Designing a minibinder against an Hpt domain protein

Target, an Hpt domain protein from Micrococcaceae: MRATTAPLHTLVSTCPGGNSPSTGAHGSSSRPLLDPAVLDKLRADLDDYEEVWRVFVRNFIAALPLKTDRLRLAMTTGDLTGAIDALLSIKTASQQVGAERLAALAGDLELAVREATRDRDPSGVLPWLAAEHLPRILQRAGQTCYILESHLKKTP

Starting binder, 67 residues: MKSIEEEIDEALEELEEIVEESGDPELFKAVKSMKKIFERQKNSPNYDEERLERLLNILSAMIGLFQ

Co-folded model of the target and the binder:
């Protein structure tokens, strides 16, 4: 019979509820997947016209796979201008619905693309950046759409 | 140099063209509601240029969903 209670799940249980500075998690990974306050602000700016924000969200869900595929194609073919345009498109649309983590990931990749292509041929570096960044962007895009669909299922 | 109101007018015209091409009745209703929101803000005694900027950002982002 184990008579001893381990005094803890070890001393690691003292971590605060905030982000750890040593992990660099203060950036894109610490942002919420969907910020409901941004959606509430959107509704308020639209005078609570449900048809407007529902149309926006519906079309965002429909457009996002096309935007991410355009990004993938541009990066795999070395199309620098196309990649930047696709990233800005994803970022700005994501910001409007409160998809803060997706917007941050798009911004992070935009920065990485601009830095890596400063002195290098895009066709030599963009495919590697895609392999590094796109899986997470695609995952967050799918998660974002799933949550947004639940908001659309609520009765007006 | 274009005013914020002129930019919003142009964005609404562009959305009307998208409505015409798609024939989407939900988008048609949304554009009509956006016009009402814009008219209310234009004529409001509490004119809020920051809200007009946010409305323009919403319109621009919506247009970008159809490109």
């Amino acid at each position: 019979m184990r008579a001893t209670t381990a005094p803890l799940h070890t001393l690691v249980s003292t971590c605060p509820g905030g982000n750890s500075p040593s992990t660099g998690a203060h950036g894109s990974s610490s942002r919420p997947l969907l910020d409901p306050a941004v959606l509430d602000k959107l509704r308020a700016d639209l005078d609570d016209y449900e048809e407007v924000w529902r149309v926006f969200v519906r079309n965002f869900i429909a457009a996002l796979p096309l935007k991410t595929d355009r990004l993938r194609l541009a990066m795999t073919t070395g199309d620098l201008t196309g990649a930047i345009d696709a990233l800005l498109s994803i970022k700005t649309a994501s910001q409007q619905v409160g998809a803060e983590r997706l917007a941050a990931l798009a911004g992070d990749l935009e920065l990485a693309v601009r830095e890596a292509t400063r002195d290098r041929d895009p066709s030599g570096v963009l495919p590697w950046l895609a392999a590094e960044h796109l899986p997470r962007i695609l995952q967050r895009a799918g998660q974002t759409c799933y949550i947004l669909e639940s908001h659309l299922k609520k009765t007006p | 140099m274009k005013s914020i109101e002129e930019e919003i007018d142009e964005a609404l015209e562009e959305l009307e063209e998208i409505v015409e091409e798609s024939g989407d009745p939900e988008l048609f209703k949304a554009v009509k509601s956006m016009k009402k929101i814009f008219e209310r803000q234009k004529n409001s005694p509490n004119y809020d240029e920051e809200r007009l900027e946010r409305l323009l950002n919403i319109l621009s982002a919506m247009i970008g969903l159809f490109q």

The site on the target combines a hydrophobic stretch (Leu42, Leu46, Val52, Val55, Phe56, Phe60) with an acidic corner (Asp45 and the loop bearing Asp47, Asp48 and Tyr49). The binder faces it with its second and third helices. All structures and shifts in binding below are computed, and none has been checked by measurement. Changes are always in the binder, and each mutant is built on and compared with the best design so far, the incumbent.

1. Predicted binding by the Met34→Glu + Arg51→Val mutant trails far behind the starting design. Met34 originally lies against target Leu46 and Val52, while Arg51 pairs with target Asp47 and hydrogen-bonds to the Asp45 backbone. The mutant has no reliable docked structure. Putting charge on a greasy patch and removing a salt bridge are both plausible causes.

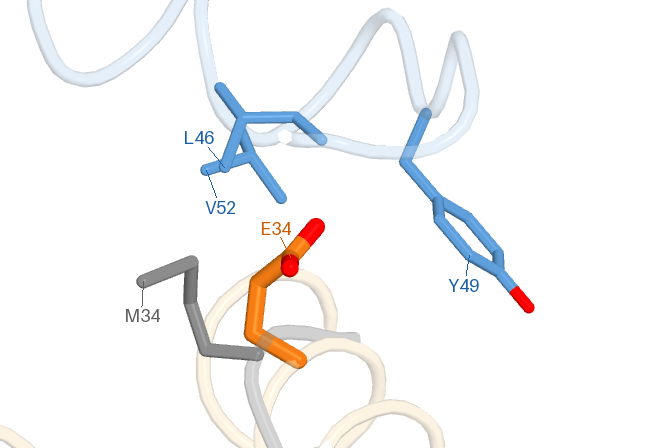
Met34→Glu overlaid on the earlier pose near target Leu46, Tyr49 and Val52, with the old side chain gray, the new one orange and target residues blue. These views use one predicted model apiece and draw its polar contacts as dashes; the text counts only contacts that most of the models share.

2. If the binder undergoes Ser33→Arg + Ile37→Val, the complex is expected to form far less readily. Ser33 touches target Tyr49 and hydrogen-bonds to Glu51, and Ile37 covers target Leu46, Asp47 and Tyr49. This mutant also cannot be placed with confidence, so crowding by arginine or a gap left by valine remains a guess.

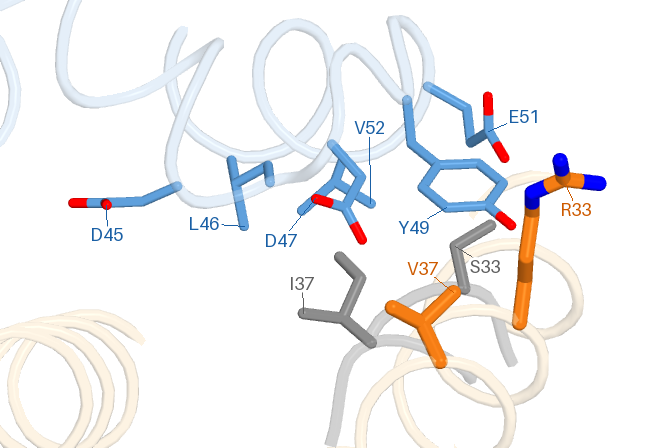
Ser33→Arg + Ile37→Val overlaid on the earlier pose near target Leu46, Tyr49 and Glu51.

3. With Arg51→Gln + Leu65→Tyr, the modeled complex seems much more loosely bound, with no trustworthy pose. Glutamine cannot reproduce the salt bridge to target Asp47. Tyrosine may be too bulky for the spot Leu65 fills among target Phe56, Asn59, Phe60 and Ala63.

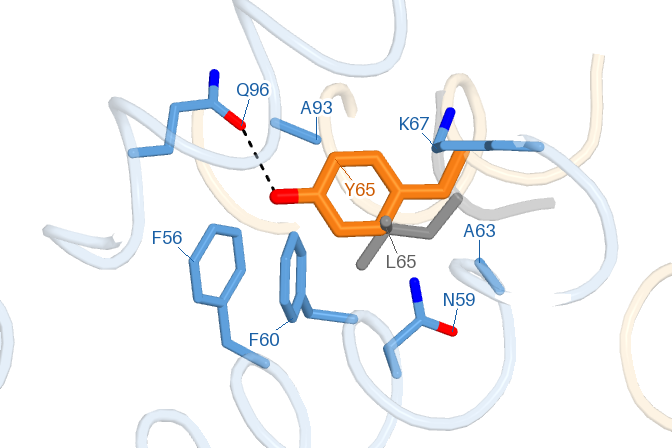
Leu65→Tyr with target Phe56, Asn59, Phe60 and Ala63.

4. With Gln41→Lys + Met62→Phe in place, predicted binding is stronger, and this mutant becomes the incumbent. Gln41 has no stable partner, whereas lysine forms a salt bridge with target Asp47 and a hydrogen bond to the Asp45 backbone, a bond Arg51 gives up. Phe62 keeps methionine's contact with target Phe56 and adds Val55, although Met34 slips off target Leu46. Either charge pairing or broader hydrophobic cover could explain the gain.

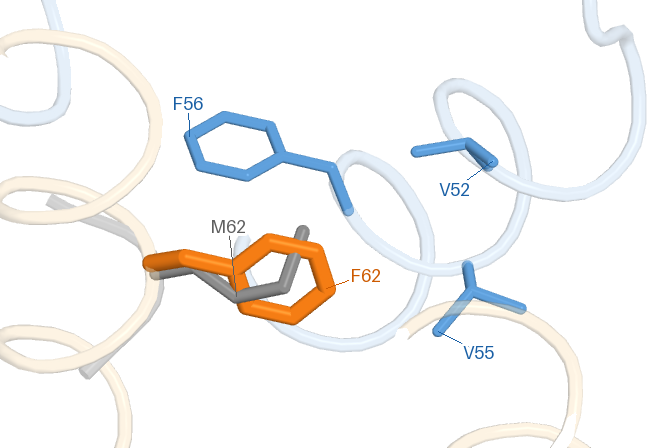
Met62→Phe with target Val52, Val55 and Phe56.

5. Modeling Asn57→Ala + Ala61→Gly appears to leave binding unaffected, so the incumbent stays. Glycine gives up most of alanine's packing against target Phe56 and Gln96. Position 57, which only grazed Gln96, now makes a backbone hydrogen bond to it. These side chains may matter little, or the effects may cancel.

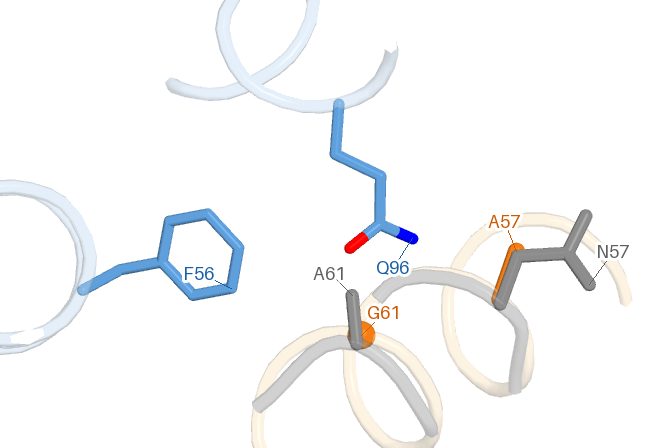
Asn57→Ala + Ala61→Gly with target Phe56 and Gln96.

6. Predicted binding by the Ser33→Phe + Ile37→Asn mutant falls far short of the incumbent. Phe33 adds target Val52 to the existing Tyr49 contact, but Asn37 trades isoleucine's packing on target Leu46, Asp47 and Tyr49 for a hydrogen bond to Asp47. Binder Arg40 also lets go of Tyr49. The polar bond is probably a poor substitute for that nonpolar cover.

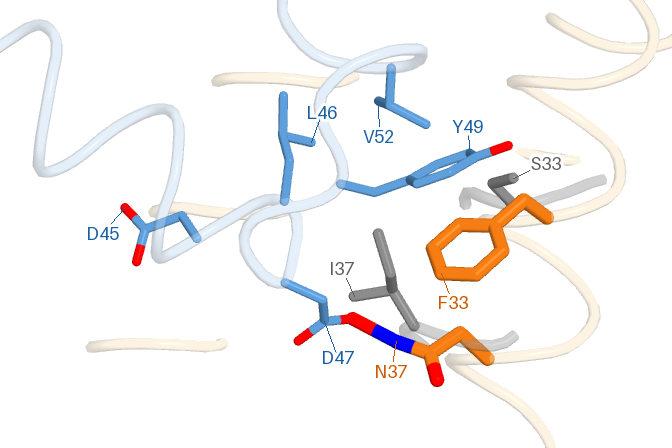
Ser33→Phe + Ile37→Asn with target Leu46, Asp47, Tyr49 and Val52.

7. Given Met34→Trp + Arg54→Asp + Leu65→Tyr, the complex should form much less readily, according to the prediction. Trp34 adds target Leu46 to its Val52 contact, and Tyr65 keeps leucine's partners, but binder Gly64 loses its backbone bond to target Lys67. Asp54 now pairs with target Lys41 while facing like charge at Asp45, formerly arginine's partner. Charge reversal and extra bulk are both suspects.

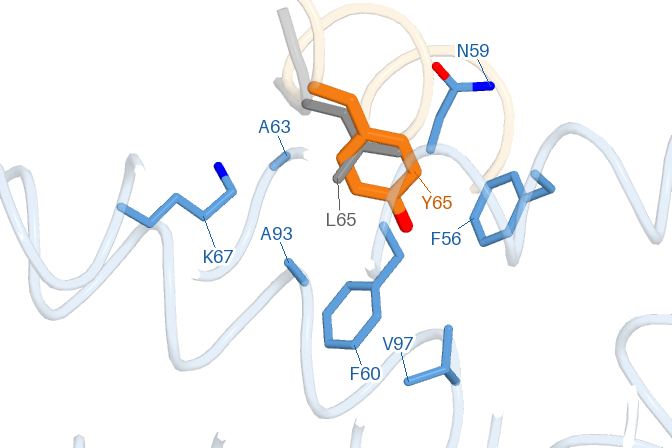
Leu65→Tyr with target Phe56, Phe60, Ala63 and Lys67.

8. With Glu26→Ala + Asn57→Ala, the modeled complex seems just as tightly bound, and neither change is kept. Position 26 loses its salt bridge to target Arg58, while position 57 still only brushes target Gln96. The bridge looks dispensable, perhaps because water competes well for charges at an interface's edge.

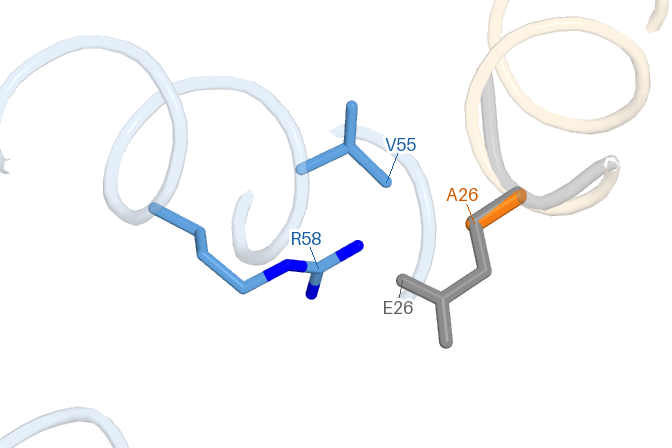
Glu26→Ala with target Val55 and Arg58.

9. With Ala30→Val + Leu55→Val in place, computed binding is much weaker. Ala30 nestles against target Val52 and Val55, but valine keeps only Val55, and binder Met34 loses Val52 too. Binder position 55 drops its faint contact with target Leu46. A branched side chain at 30 may hold the helix away from the surface.

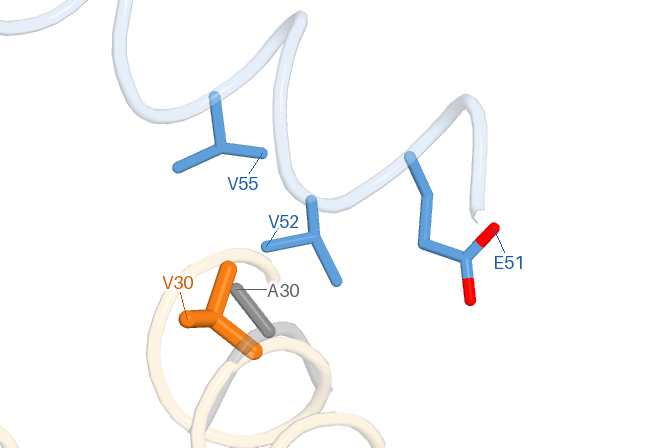
Ala30→Val with target Glu51, Val52 and Val55.

10. The model of Asp9→Glu + Ala61→Gly + Phe66→Asn shows no apparent effect on binding, and the incumbent stands. Position 9 has no lasting target contact either way. Gly61 largely withdraws from target Phe56 and Gln96, and Asn66 only skims target Asn59, where phenylalanine rested. Binder Phe62 gains target Val52, possibly offsetting these losses.

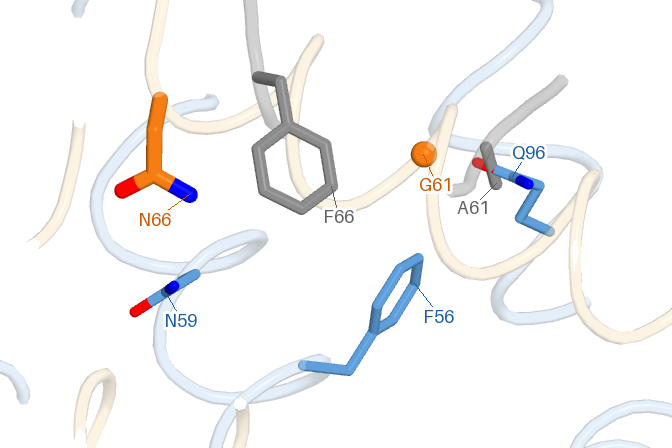
Ala61→Gly + Phe66→Asn with target Phe56, Asn59 and Gln96.

11. The Ala30→Ile + Ile37→Val mutant is predicted to bind far more weakly than the incumbent. Ile30 retains target Val52 and Val55, but Val37 loses target Asp47 and Tyr49 and hardly reaches Leu46. Valine is just one carbon shorter, which suggests a close fit at 37, although the enlarged residue 30 could equally be responsible.

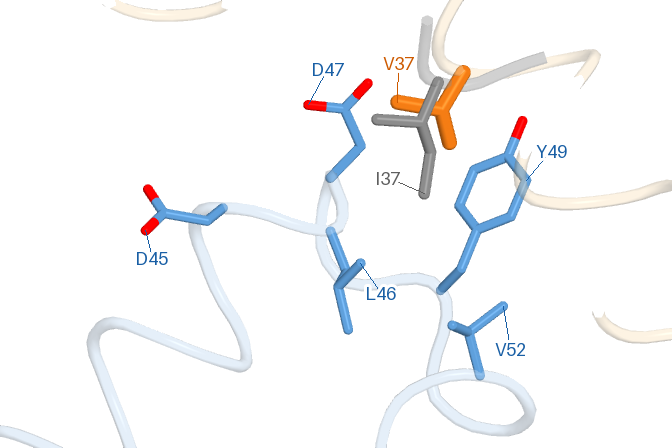
Ile37→Val with target Leu46, Asp47 and Tyr49.

12. If the binder takes on Ile37→Lys + Arg54→Gln, the complex is expected to form far less readily. No dependable pose emerges. Lysine puts a charge where isoleucine covers target Leu46 and Tyr49, and glutamine forfeits the salt bridge to target Asp45. Nearby acids apparently do not guarantee a welcome for lysine.

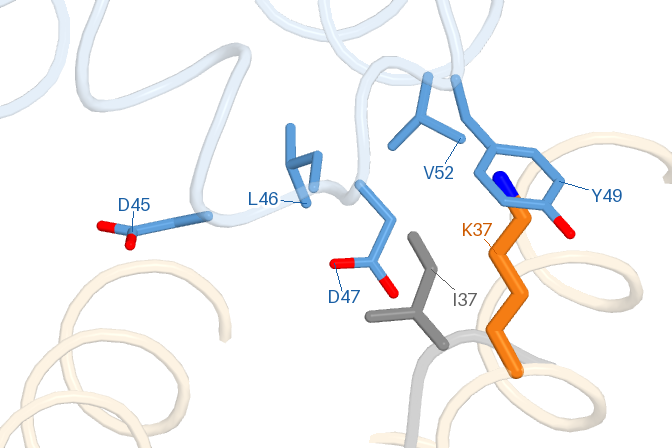
Ile37→Lys overlaid on the earlier pose near target Leu46, Asp47 and Tyr49.

13. With Lys41→Arg + Leu65→Asn, the computed complex seems more loosely bound. Arginine preserves lysine's bonds to target Asp45 and Asp47. Asn65 keeps target Ala63 and hydrogen-bonds to Lys67, but abandons Phe56, Asn59 and Phe60. Lost packing on the aromatic rings is the likelier cause.

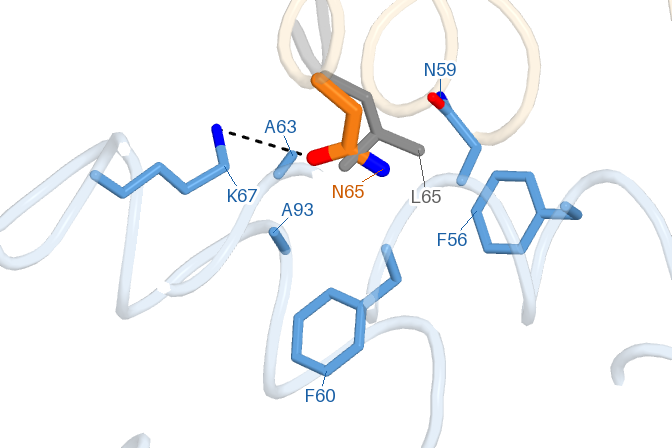
Leu65→Asn with target Phe56, Phe60, Ala63 and Lys67.

14. With Lys41→Pro + Arg54→Lys + Gln67→Glu in place, predicted binding is far weaker. Pro41 loses the bonds to target Asp45 and Asp47 and may distort its helix. Lys54 still lies against target Lys41 and Asp45, but without arginine's salt bridge. Glu67 keeps the backbone bond to target Arg70, so suspicion falls mainly on the other two.

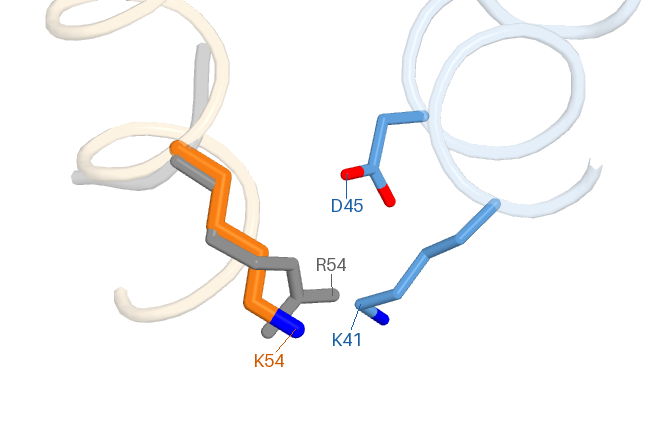
Arg54→Lys with target Lys41 and Asp45.

15. In the model, Ser33→Asp + Ala61→Gly + Phe66→Asn appears to enhance binding, making this the new incumbent. Asp33 leaves target Tyr49, Gly61 leaves target Phe56 and Gln96, and Asn66 scarcely meets target Asn59, so the contacts do not explain the gain. The same changes at 61 and 66 were neutral alongside Asp9→Glu, which points tentatively to Asp33.

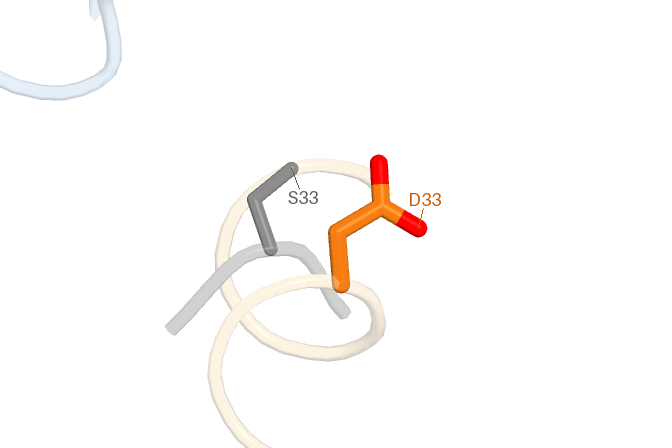
Ser33→Asp, with the old binder overlaid on the new pose and no target residue close enough to draw.

16. Predicted binding by the Glu21→Ala + Glu26→Ala + Leu65→Asn mutant trails the incumbent. Position 21 has no steady partner, and Ala26 loses the bridge to target Arg58, a loss tolerated earlier. Asn65 leaves target Phe60 and Ala63, touching Ala93 and hydrogen-bonding to Lys67, Thr92 and Gln96 instead. Again, polar bonds seem not to repay leucine's packing.

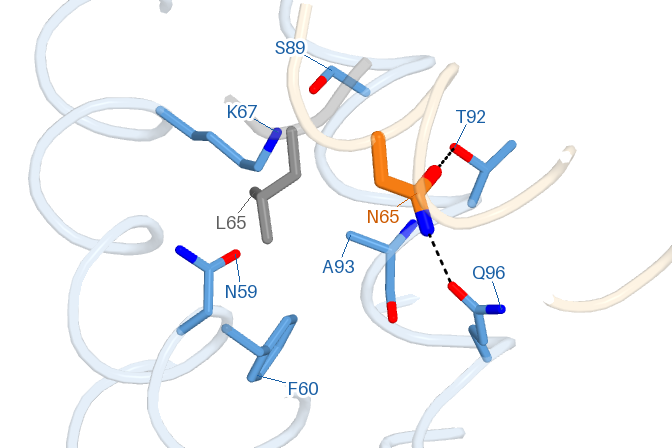
Leu65→Asn with target Phe60, Lys67, Thr92 and Gln96.

17. With Leu15→Phe + Lys41→Leu, the complex is predicted to form much less readily. Neither position holds a steady target contact before or after in this comparison, so contacts offer no explanation. Phenylalanine might disturb the binder's core, or the acidic target loop might miss lysine's nearby charge.

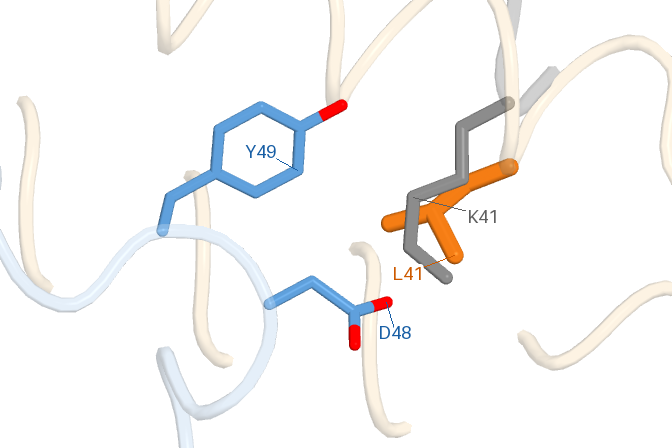
Lys41→Leu with target Asp48 and Tyr49.

18. With Glu17→Ala + Pro45→Glu, the modeled complex seems more tightly bound, and both changes are kept. Neither position has a stable target contact before or after, though binder Leu59 now reaches target Phe56. The effect is probably indirect, perhaps through alanine stabilizing the first helix or the loop relaxing without proline.

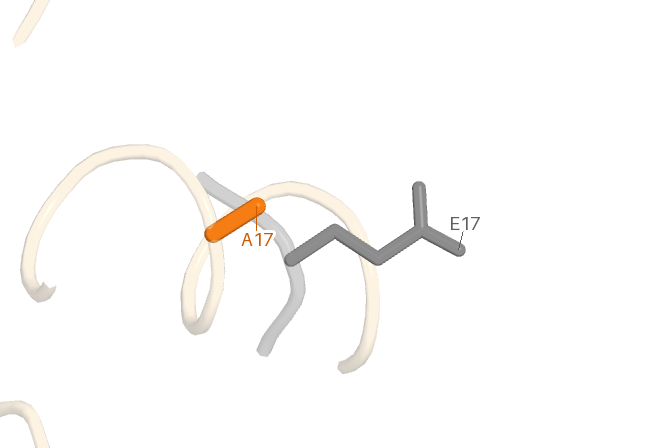
Glu17→Ala, with no target residue close enough to draw.

The best design is mutant 18, carrying Glu17→Ala + Ser33→Asp + Gln41→Lys + Pro45→Glu + Ala61→Gly + Met62→Phe + Phe66→Asn. It is predicted to bind far better than the starting design, and its interface is modeled with confidence.

Final binder: MKSIEEEIDEALEELEAIVEESGDPELFKAVKDMKKIFERKKNSENYDEERLERLLNILSGFIGLNQ

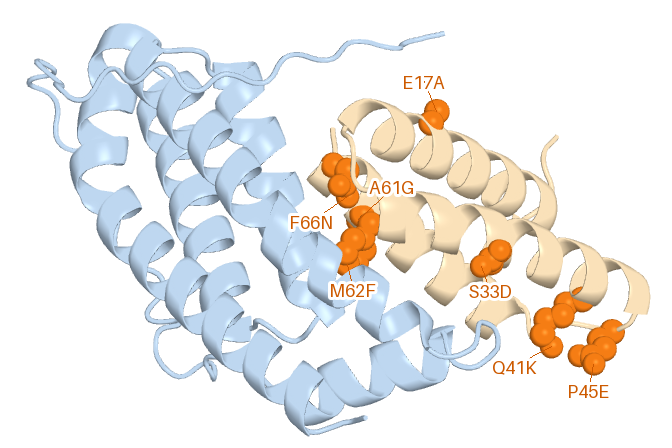
The final complex, with the target pale blue, the binder pale orange and side chains that differ from the start as orange spheres.

So what does this target want? The predictions favor a nonpolar face centered on target Phe56, which binder Leu15, Leu27, Met34, Ile58, Leu59 and Phe62 all touch in the final model. They also favor a small alanine at binder 30 against target Val55, isoleucine at 37 against Tyr49, and leucine at 65 against Phe60, Ala63 and Ala93.

At the acidic corner, they favor positive side chains: binder Arg54 pairs with target Asp45, and binder Lys41 and Arg51 end up paired with Asp48. At the other end, the backbone of binder Gly64 and Gln67 hydrogen-bonds to target Lys67, Ser89 and Arg70. Binder positions 26, 57, 61 and 66 look forgiving.

The predictions argue against enlarging residue 30, shrinking 37 or making it polar, putting tyrosine or asparagine at 65, and replacing Arg54. Every mutant carries several changes, so these preferences are inferred from recurring patterns.